The target was an iron-sulfur cluster assembly accessory protein from Myxococcia, possibly just one domain of it. Its binding site combined aromatic-rich strands with neighboring loops and the edge of a helix.

Target sequence: MPSITITGRAAKVMREQLQRRGTPQAKIRFGIRGGGCTGYSYLFEFEDKEPRDSDFVVVKDGVTVIVDPKSMRVVDGTEIDFETGIRGHGFRFNNPNVQDSCGCGESITF

The starting design was an 84-residue minibinder: ESEMERILREARARLEQMLRERGFPGVDVYDEPANKQVVILGLRRPDAPMGVYMAIPRRALERRARDDAFFAALIARFRARLAQ

The two are predicted to dock like this:
Amino acid sequence: MPSITITGRAAKVMREQLQRRGTPQAKIRFGIRGGGCTGYSYLFEFEDKEPRDSDFVVVKDGVTVIVDPKSMRVVDGTEIDFETGIRGHGFRFNNPNVQDSCGCGESITF
Amino acid sequence: ESEMERILREARARLEQMLRERGFPGVDVYDEPANKQVVILGLRRPDAPMGVYMAIPRRALERRARDDAFFAALIARFRARLAQ
């Protein structure tokens, strides 16, 4: 079963950002863009559209996170957390699927 | 502190400096907890409240810690993500 875990801390921050944006009913899209020798980027942004039938939907504490099926293949099992402290504030993505595969040691695959 | 840890710390500091000079003062750099071969670069600003996050191979940072073109390319990727 595909799974994304969202901590209470992360959900609270997401909800606060949705409220600050004036769209408390909007969703958040989570996914992966890119990969390979130059790294990858997380897709992590507000989503005003309804989920498509093929999207995966995860709800935590009133926040809805949507993941497209291509992304889910590589983010399955990710825990989304939020860290606070004097060393940094931000979302943490604990993605178990990332591997070093390029033989040169400078690439990432899933 | 090992030589590799020093190299990563210096690369982090350089990226933070270059980003700050370009108006990105809220940068965060950390290891991905589930996979120690990856470093996460996170940037949060008022115009990007969710943040922009990018995963880079640790060994790329180790090898290119003093490569200004490498860091300039990373910053360009951040700017492109913020423009979306």
């Amino acid at each position: 079963m595909p799974s994304i875990t969202i901590t209470g801390r992360a959900a609270k921050v997401m909800r606060e950002q949705l409220q600050r944006r004036g769209t408390p009913q909007a969703k958040i899209r989570f996914g992966i863009r890119g990969g390979g020798c130059t790294g990858y980027s997380y897709l992590f942004e507000f989503e005003d559209k309804e989920p498509r039938d093929s999207d995966f939907v995860v709800v935590k504490d009133g926040v809805t996170v949507i993941v497209d099926p291509k992304s889910m293949r590589v983010v399955d099992g990710t825990e989304i957390d939020f860290e606070t402290g004097i060393r940094g504030h931000g979302f943490r993505f604990n993605n178990p699927n990332v591997q070093d595969s390029c033989g040169c040691g400078e690439s990432i695959t899933f | 502190e090992s030589e590799m840890e020093r190299i990563l710390r210096e690369a982090r500091a350089r990226l933070e400096q270059m980003l700050r000079e370009r108006g990105f003062p809220g940068v965060d750099v950390y290891d991905e907890p589930a996979n120690k071969q990856v470093v996460i670069l996170g940037l949060r600003r008022p115009d990007a409240p969710m943040g922009v996050y990018m995963a880079i191979p640790r060994r790329a940072l180790e090898r290119r810690a003093r490569d200004d073109a490498f860091f300039a390319a990373l910053i360009a990727r951040f700017r492109a993500r913020l423009a979306q």

Every structure and every shift in binding described here was computed from modelled interfaces, and none was measured. Each variant was compared with its parent, the best design up to that point.

## Variant 1: two arginines

Changing binder Arg64 to Leu and Arg81 to Tyr was predicted to be harmless. Leu64 gave up a salt bridge to target Glu106. Tyr81 traded a hydrogen bond to the target's Tyr42 backbone for packing against Leu43, and no longer put a positive charge near target Arg33. Gains and losses may have cancelled, and the starting design remained the parent.

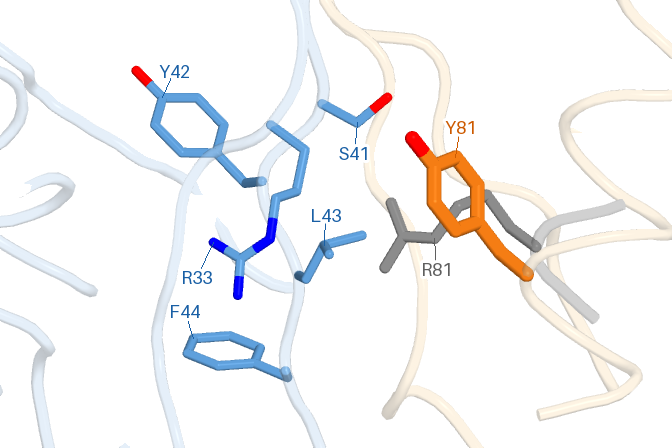
Arg81 to Tyr near target Arg33, Tyr42 and Leu43, with the old side chain gray, the new one orange and target residues blue. The close-ups each come from a single predicted structure, whose polar contacts are dashed; the description keeps to bonds found in a majority of the models.

## Variant 2: around the third strand

Binder Pro49 to Glu, Ala55 to Tyr, Pro57 to Leu and Arg63 to Lys made a far poorer predicted binder, which the model could not place reliably. In the parent, Ala55 paired backbones with target Tyr40, and Pro57 lay against target Ile108. Larger side chains might have crowded that pairing, though no change was tested alone.

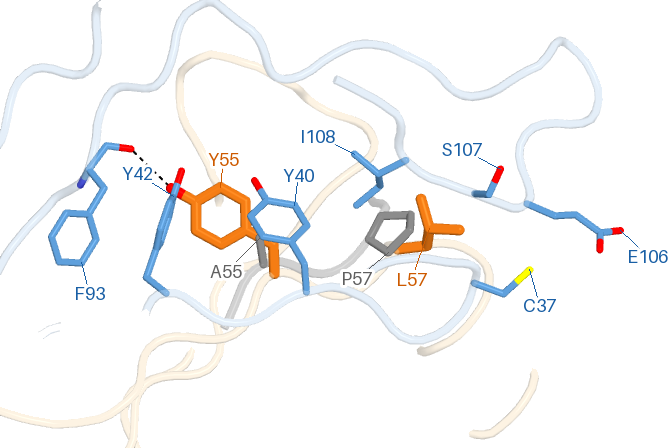
Ala55 to Tyr and Pro57 to Leu near target Tyr40, Tyr42 and Ile108.

## Variant 3: positions 30 and 77

With binder Tyr30 to Met and Arg77 to Leu, predicted affinity was lower and the docking uncertain. Tyr30 had hydrogen-bonded to the target backbone at Phe91 and Phe93, and Arg77 at Thr38. Neither greasy replacement could supply such side-chain bonds, a plausible cost.

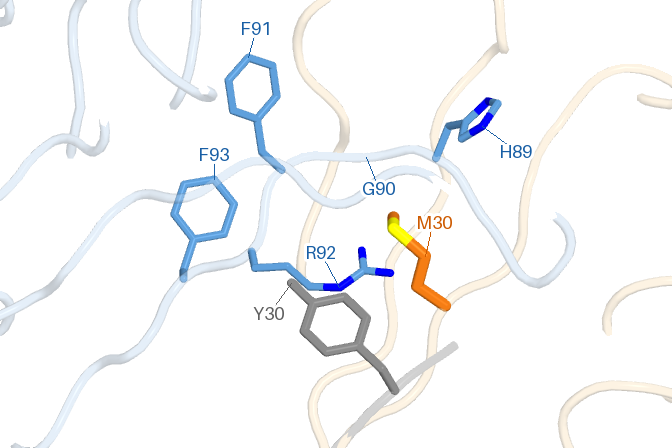
Tyr30 to Met, overlaid on the parent's pose, beside target Phe91, Arg92 and Phe93.

## Variant 4: positions 32 and 41

The variant with binder Glu32 to Asp and Leu41 to Asn was expected to be a much stronger binder, and became the parent. The shorter Asp32 lost a hydrogen bond to the target's Asn95 backbone, and both new residues only grazed the target. However, the binder shifted, bringing its Asn35 against target Asn94 and Asn95 and letting its Gln37 hydrogen-bond to target Tyr40. The benefit may therefore have been indirect.

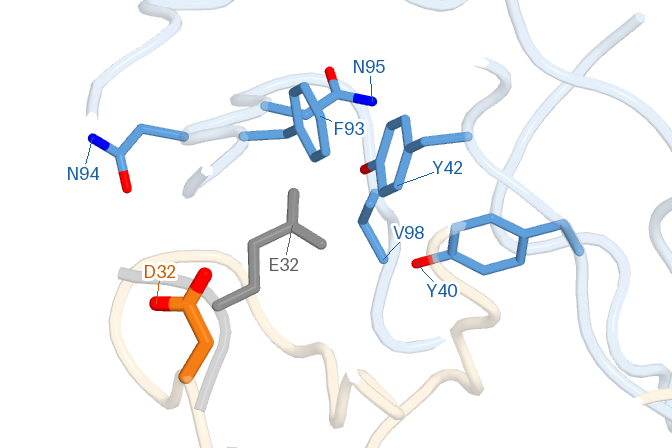
Glu32 to Asp near target Phe93, Asn94 and Asn95.

## Variant 5: two alanines

Binder Ala34 to Asn with Ala55 to Val was predicted to be harmful. Position 34 stayed clear of the target, and Val55 kept alanine's contacts with target Tyr40 and Tyr42. The cost perhaps came from a repositioning in which binder Gln37 lost its hydrogen bonds to target Tyr42 and Phe93.

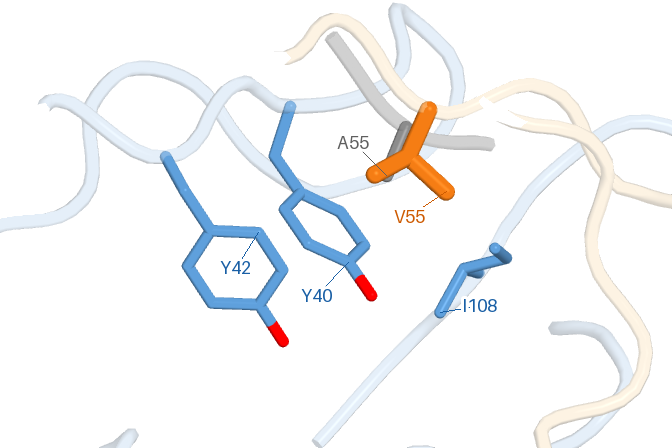
Ala55 to Val beside target Tyr40, Tyr42 and Ile108.

## Variant 6: positions 50 and 55

Pairing binder Met50 to Phe with Ala55 to Val gave a poorer predicted binder. Like methionine, Phe50 nestled among target Ile28, Phe44, Phe46 and Phe91, a reasonable home for a ring. But the binder moved, and its Asn35 came away from target Asn94 and Asn95, which may have mattered more.

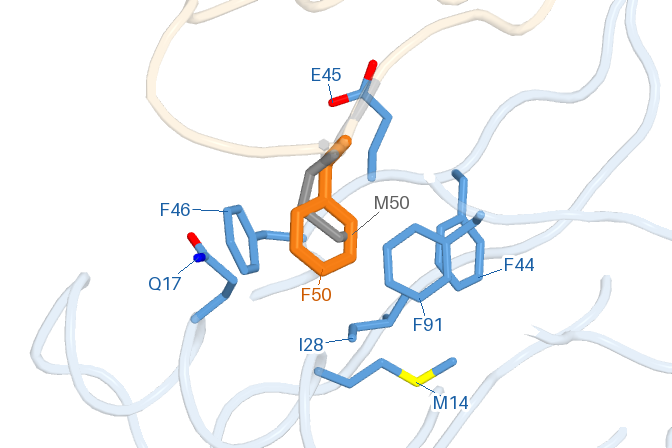
Met50 to Phe among target Ile28, Phe44, Phe46 and Phe91.

## Variant 7: scattered positions

Predicted affinity was far lower with binder Asp28 to Asn, Pro46 to His, Arg63 to Ile and Leu74 to Met. Asn28 hydrogen-bonded to the target's Arg87 backbone, Ile63 moved from target Cys102 to Gly103, and Met74 leaned on target Thr38. His46 lost proline's packing against target His89, and binder Leu43 and Asp47 also lost contacts, suggesting that this binder loop had loosened.

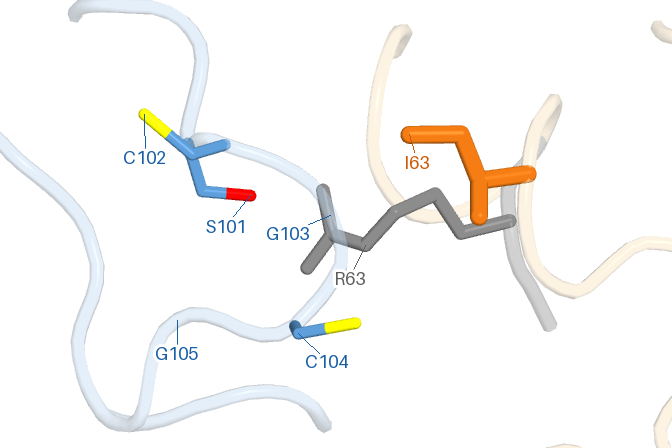
Arg63 to Ile near target Cys102, Gly103 and Cys104.

## Variant 8: positions 34 and 50

Binder Ala34 to Asn plus Met50 to Phe was expected to be a much weaker binder. Asn34 found no lasting partner. Phe50 kept the hydrophobic cluster but lacked methionine's contacts with target Gln17 and Glu45, and binder Asp47 lost its hydrogen bond to Gln17. These modest differences did not readily explain so large a drop.

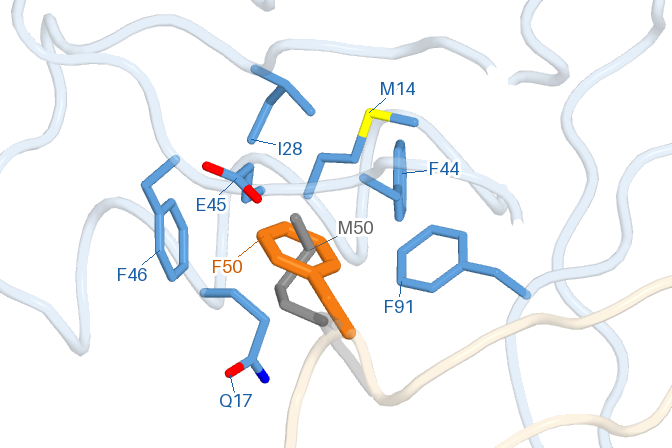
Met50 to Phe with target Gln17, Phe44, Glu45 and Phe91.

## Variant 9: positions 53 and 77

Changing binder Tyr53 to Phe and Arg77 to Glu was predicted to be harmful. Phe53 still paired backbones with target Tyr42 and packed among more aromatics, but had no hydroxyl to bond to the target's Phe91 backbone. Glu77 lost arginine's hydrogen bonds to target Thr38. Either loss could have contributed.

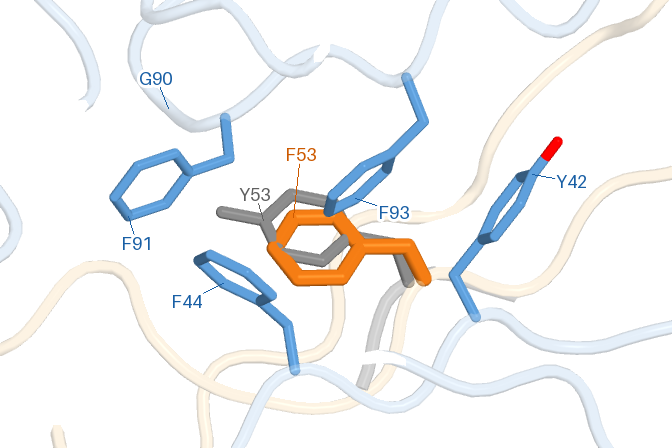
Tyr53 to Phe among target Tyr42, Phe44, Phe91 and Phe93.

## Variant 10: positions 32 and 34

Binder Asp32 to Gln with Ala34 to Asn made a better predicted binder, and both changes were carried forward. Where aspartate had only brushed the target, the longer, neutral Gln32 hydrogen-bonded to target Asn94. Binder Tyr30 and Asn35 also gained bonds to the target backbone. Asn34 made no steady contact, so glutamine seemed the likelier contributor, though it was not tested alone.

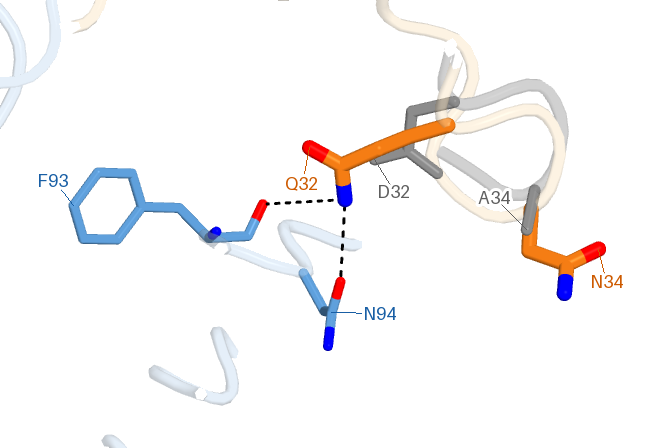
Asp32 to Gln and Ala34 to Asn near target Phe93 and Asn94.

## Variant 11: positions 30, 48, 49 and 57

Binder Tyr30 to His, Ala48 to Val, Pro49 to Gln and Pro57 to Val left predicted affinity far lower, with no trustworthy arrangement of the complex. In the parent, Tyr30 bonded to target Phe91, Pro49 rested on target Phe82 and Phe91, and Pro57 on target Tyr40 and Val98. Removing the prolines may have cost both packing and backbone rigidity.

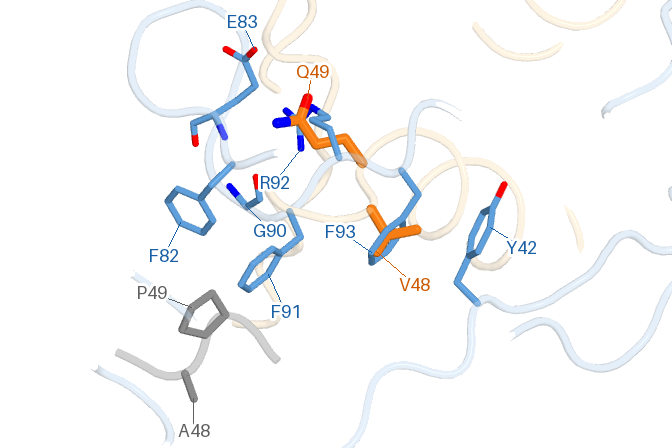
Pro49 to Gln and Ala48 to Val, overlaid on the parent's pose, near target Phe82 and Phe91.

## Variant 12: positions 35 and 64

The combination of binder Asn35 to Val and Arg64 to Ile was predicted to be very harmful. Asn35 had packed against target Asn94 and Asn95 and hydrogen-bonded to the latter's backbone. Valine kept none of this, and binder Gln32 lost its bond to Asn94. Position 64 had no steady contact before or after, so disruption of the polar loop was the likelier cause.

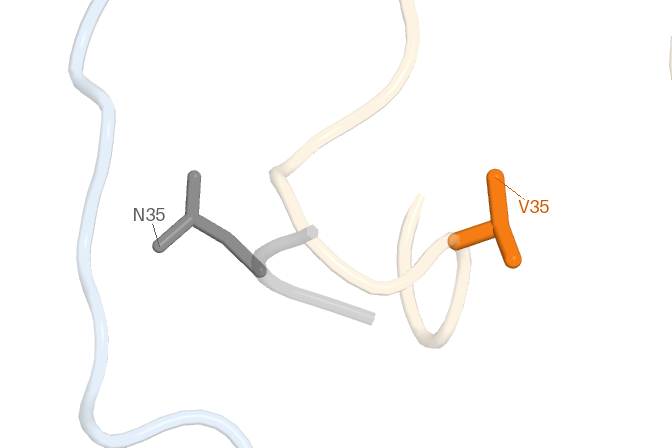
Asn35 to Val, with the parent overlaid on the new pose and no target residue near enough to draw.

## Variant 13: positions 53 and 64

Binder Tyr53 to Phe with Arg64 to Lys produced a far poorer predicted binder. Lys64 merely skimmed target Cys104, where arginine had had no steady partner. Phe53 again gained aromatic packing but lost the hydrogen bond to target Phe91. Both variants carrying it had fared worse, suggesting that the hydroxyl mattered in these poses.

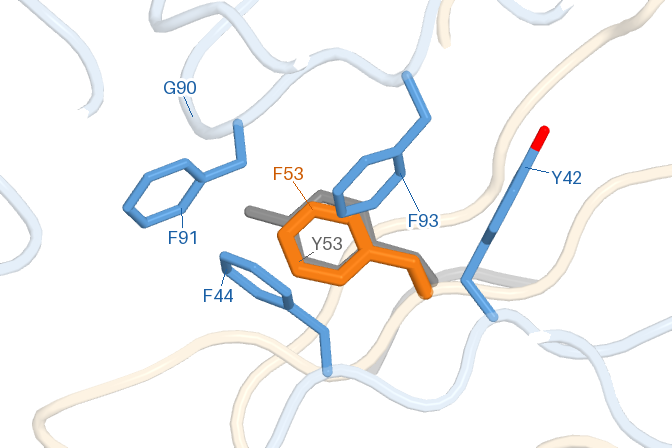
Tyr53 to Phe beside target Tyr42, Phe91 and Phe93.

## Variant 14: positions 36 and 74

With binder Lys36 to Glu and Leu74 to Ser, the design was expected to be a much weaker binder. Lys36 had lain against target Val98 and Asp100, whereas Glu36 hardly reached Val98, possibly repelled by the aspartate. Ser74, like leucine, only grazed target Thr38, but binder Arg77 lost its bond to that residue's backbone.

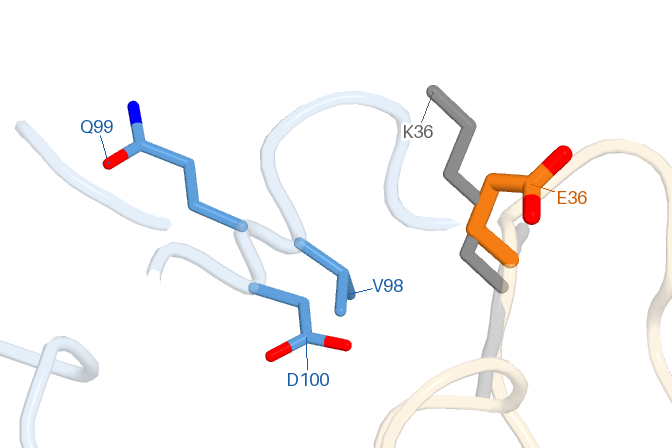
Lys36 to Glu near target Val98, Gln99 and Asp100.

## Variant 15: positions 30, 37, 57 and 64

Predicted affinity was again far lower with binder Tyr30 to Ser, Gln37 to Asn, Pro57 to Lys and Arg64 to Lys, and the model settled on no dependable complex. Gln37 had hydrogen-bonded to target Tyr40, Tyr42 and Phe93. The shorter side chains at 30 and 37 may have fallen short of their partners, while Lys57 put a charge where proline had packed.

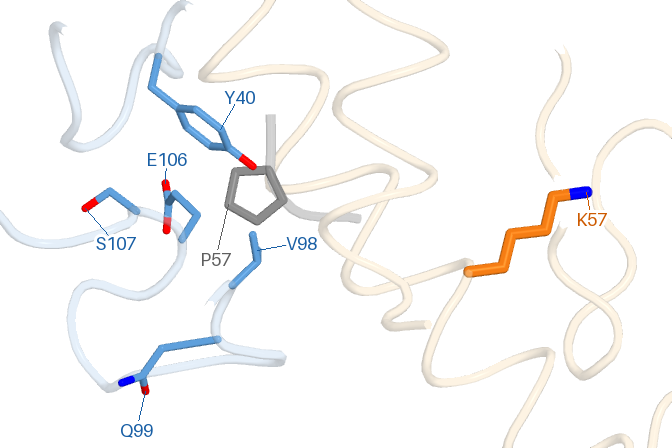
Pro57 to Lys, overlaid on the parent's pose, near target Tyr40, Val98 and Glu106.

## Variant 16: positions 33, 37, 50 and 55

Binder Pro33 to Val, Gln37 to His, Met50 to Phe and Ala55 to Val were together predicted to be helpful, and all were kept. Val33 packed along target Asn94 to Pro96, where proline had made no steady contact. His37 exchanged glutamine's hydrogen bonds for one to target Asp100, and as the binder shifted, its Gln32 took up bonding to target Tyr42. Phe50 sat in the hydrophobic cluster, and Val55 lay against target Tyr40 and Tyr42. That pair had fared worse on an earlier parent, so its value probably depended on context.

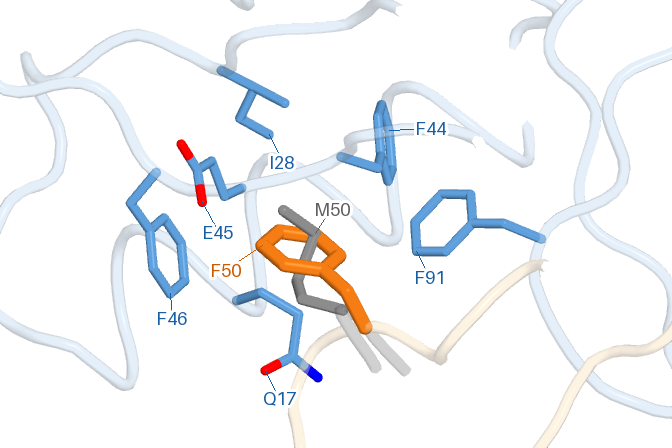
Met50 to Phe among target Ile28, Phe44, Phe46 and Phe91.

## What the predictions favored

Variant 16 was the best overall, a far better predicted binder than the starting design, with a confidently modelled interface.

Final sequence: ESEMERILREARARLEQMLRERGFPGVDVYDQVNNKHVVINGLRRPDAPFGVYMVIPRRALERRARDDAFFAALIARFRARLAQ

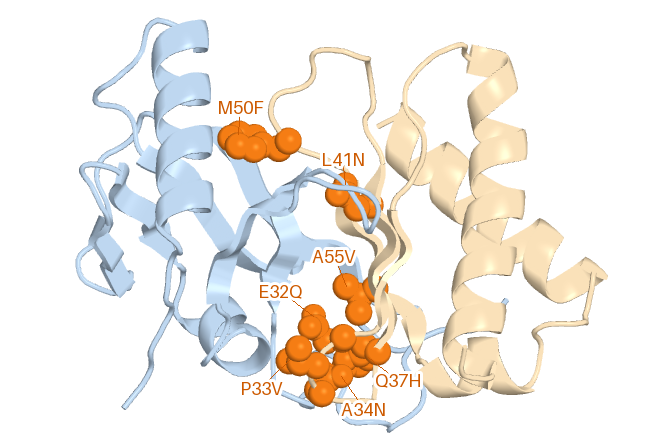
The final complex, with the target pale blue, the binder pale orange and side chains that differ from the start as orange spheres.

The predictions favored a binder strand pairing with target Tyr40 and Tyr42, with tyrosine at binder position 53 and a small hydrophobic residue at 55. Methionine or, in the right setting, phenylalanine at 50 filled the cluster around target Phe44, Phe46 and Phe91.

Along target Phe93 to Asp100, they favored hydrogen-bonding side chains at binder positions 32, 34, 35 and 37, with valine packing at 33. Binder Tyr30 and Arg77 bonded to exposed target backbone, while the binder's last helix covered target Phe110.

The changes to avoid, each tested only alongside others, were replacing binder Tyr30, Pro49, Pro57 or Arg77, removing the hydroxyl of Tyr53, making position 35 hydrophobic, and putting an acid at 36 beside target Asp100.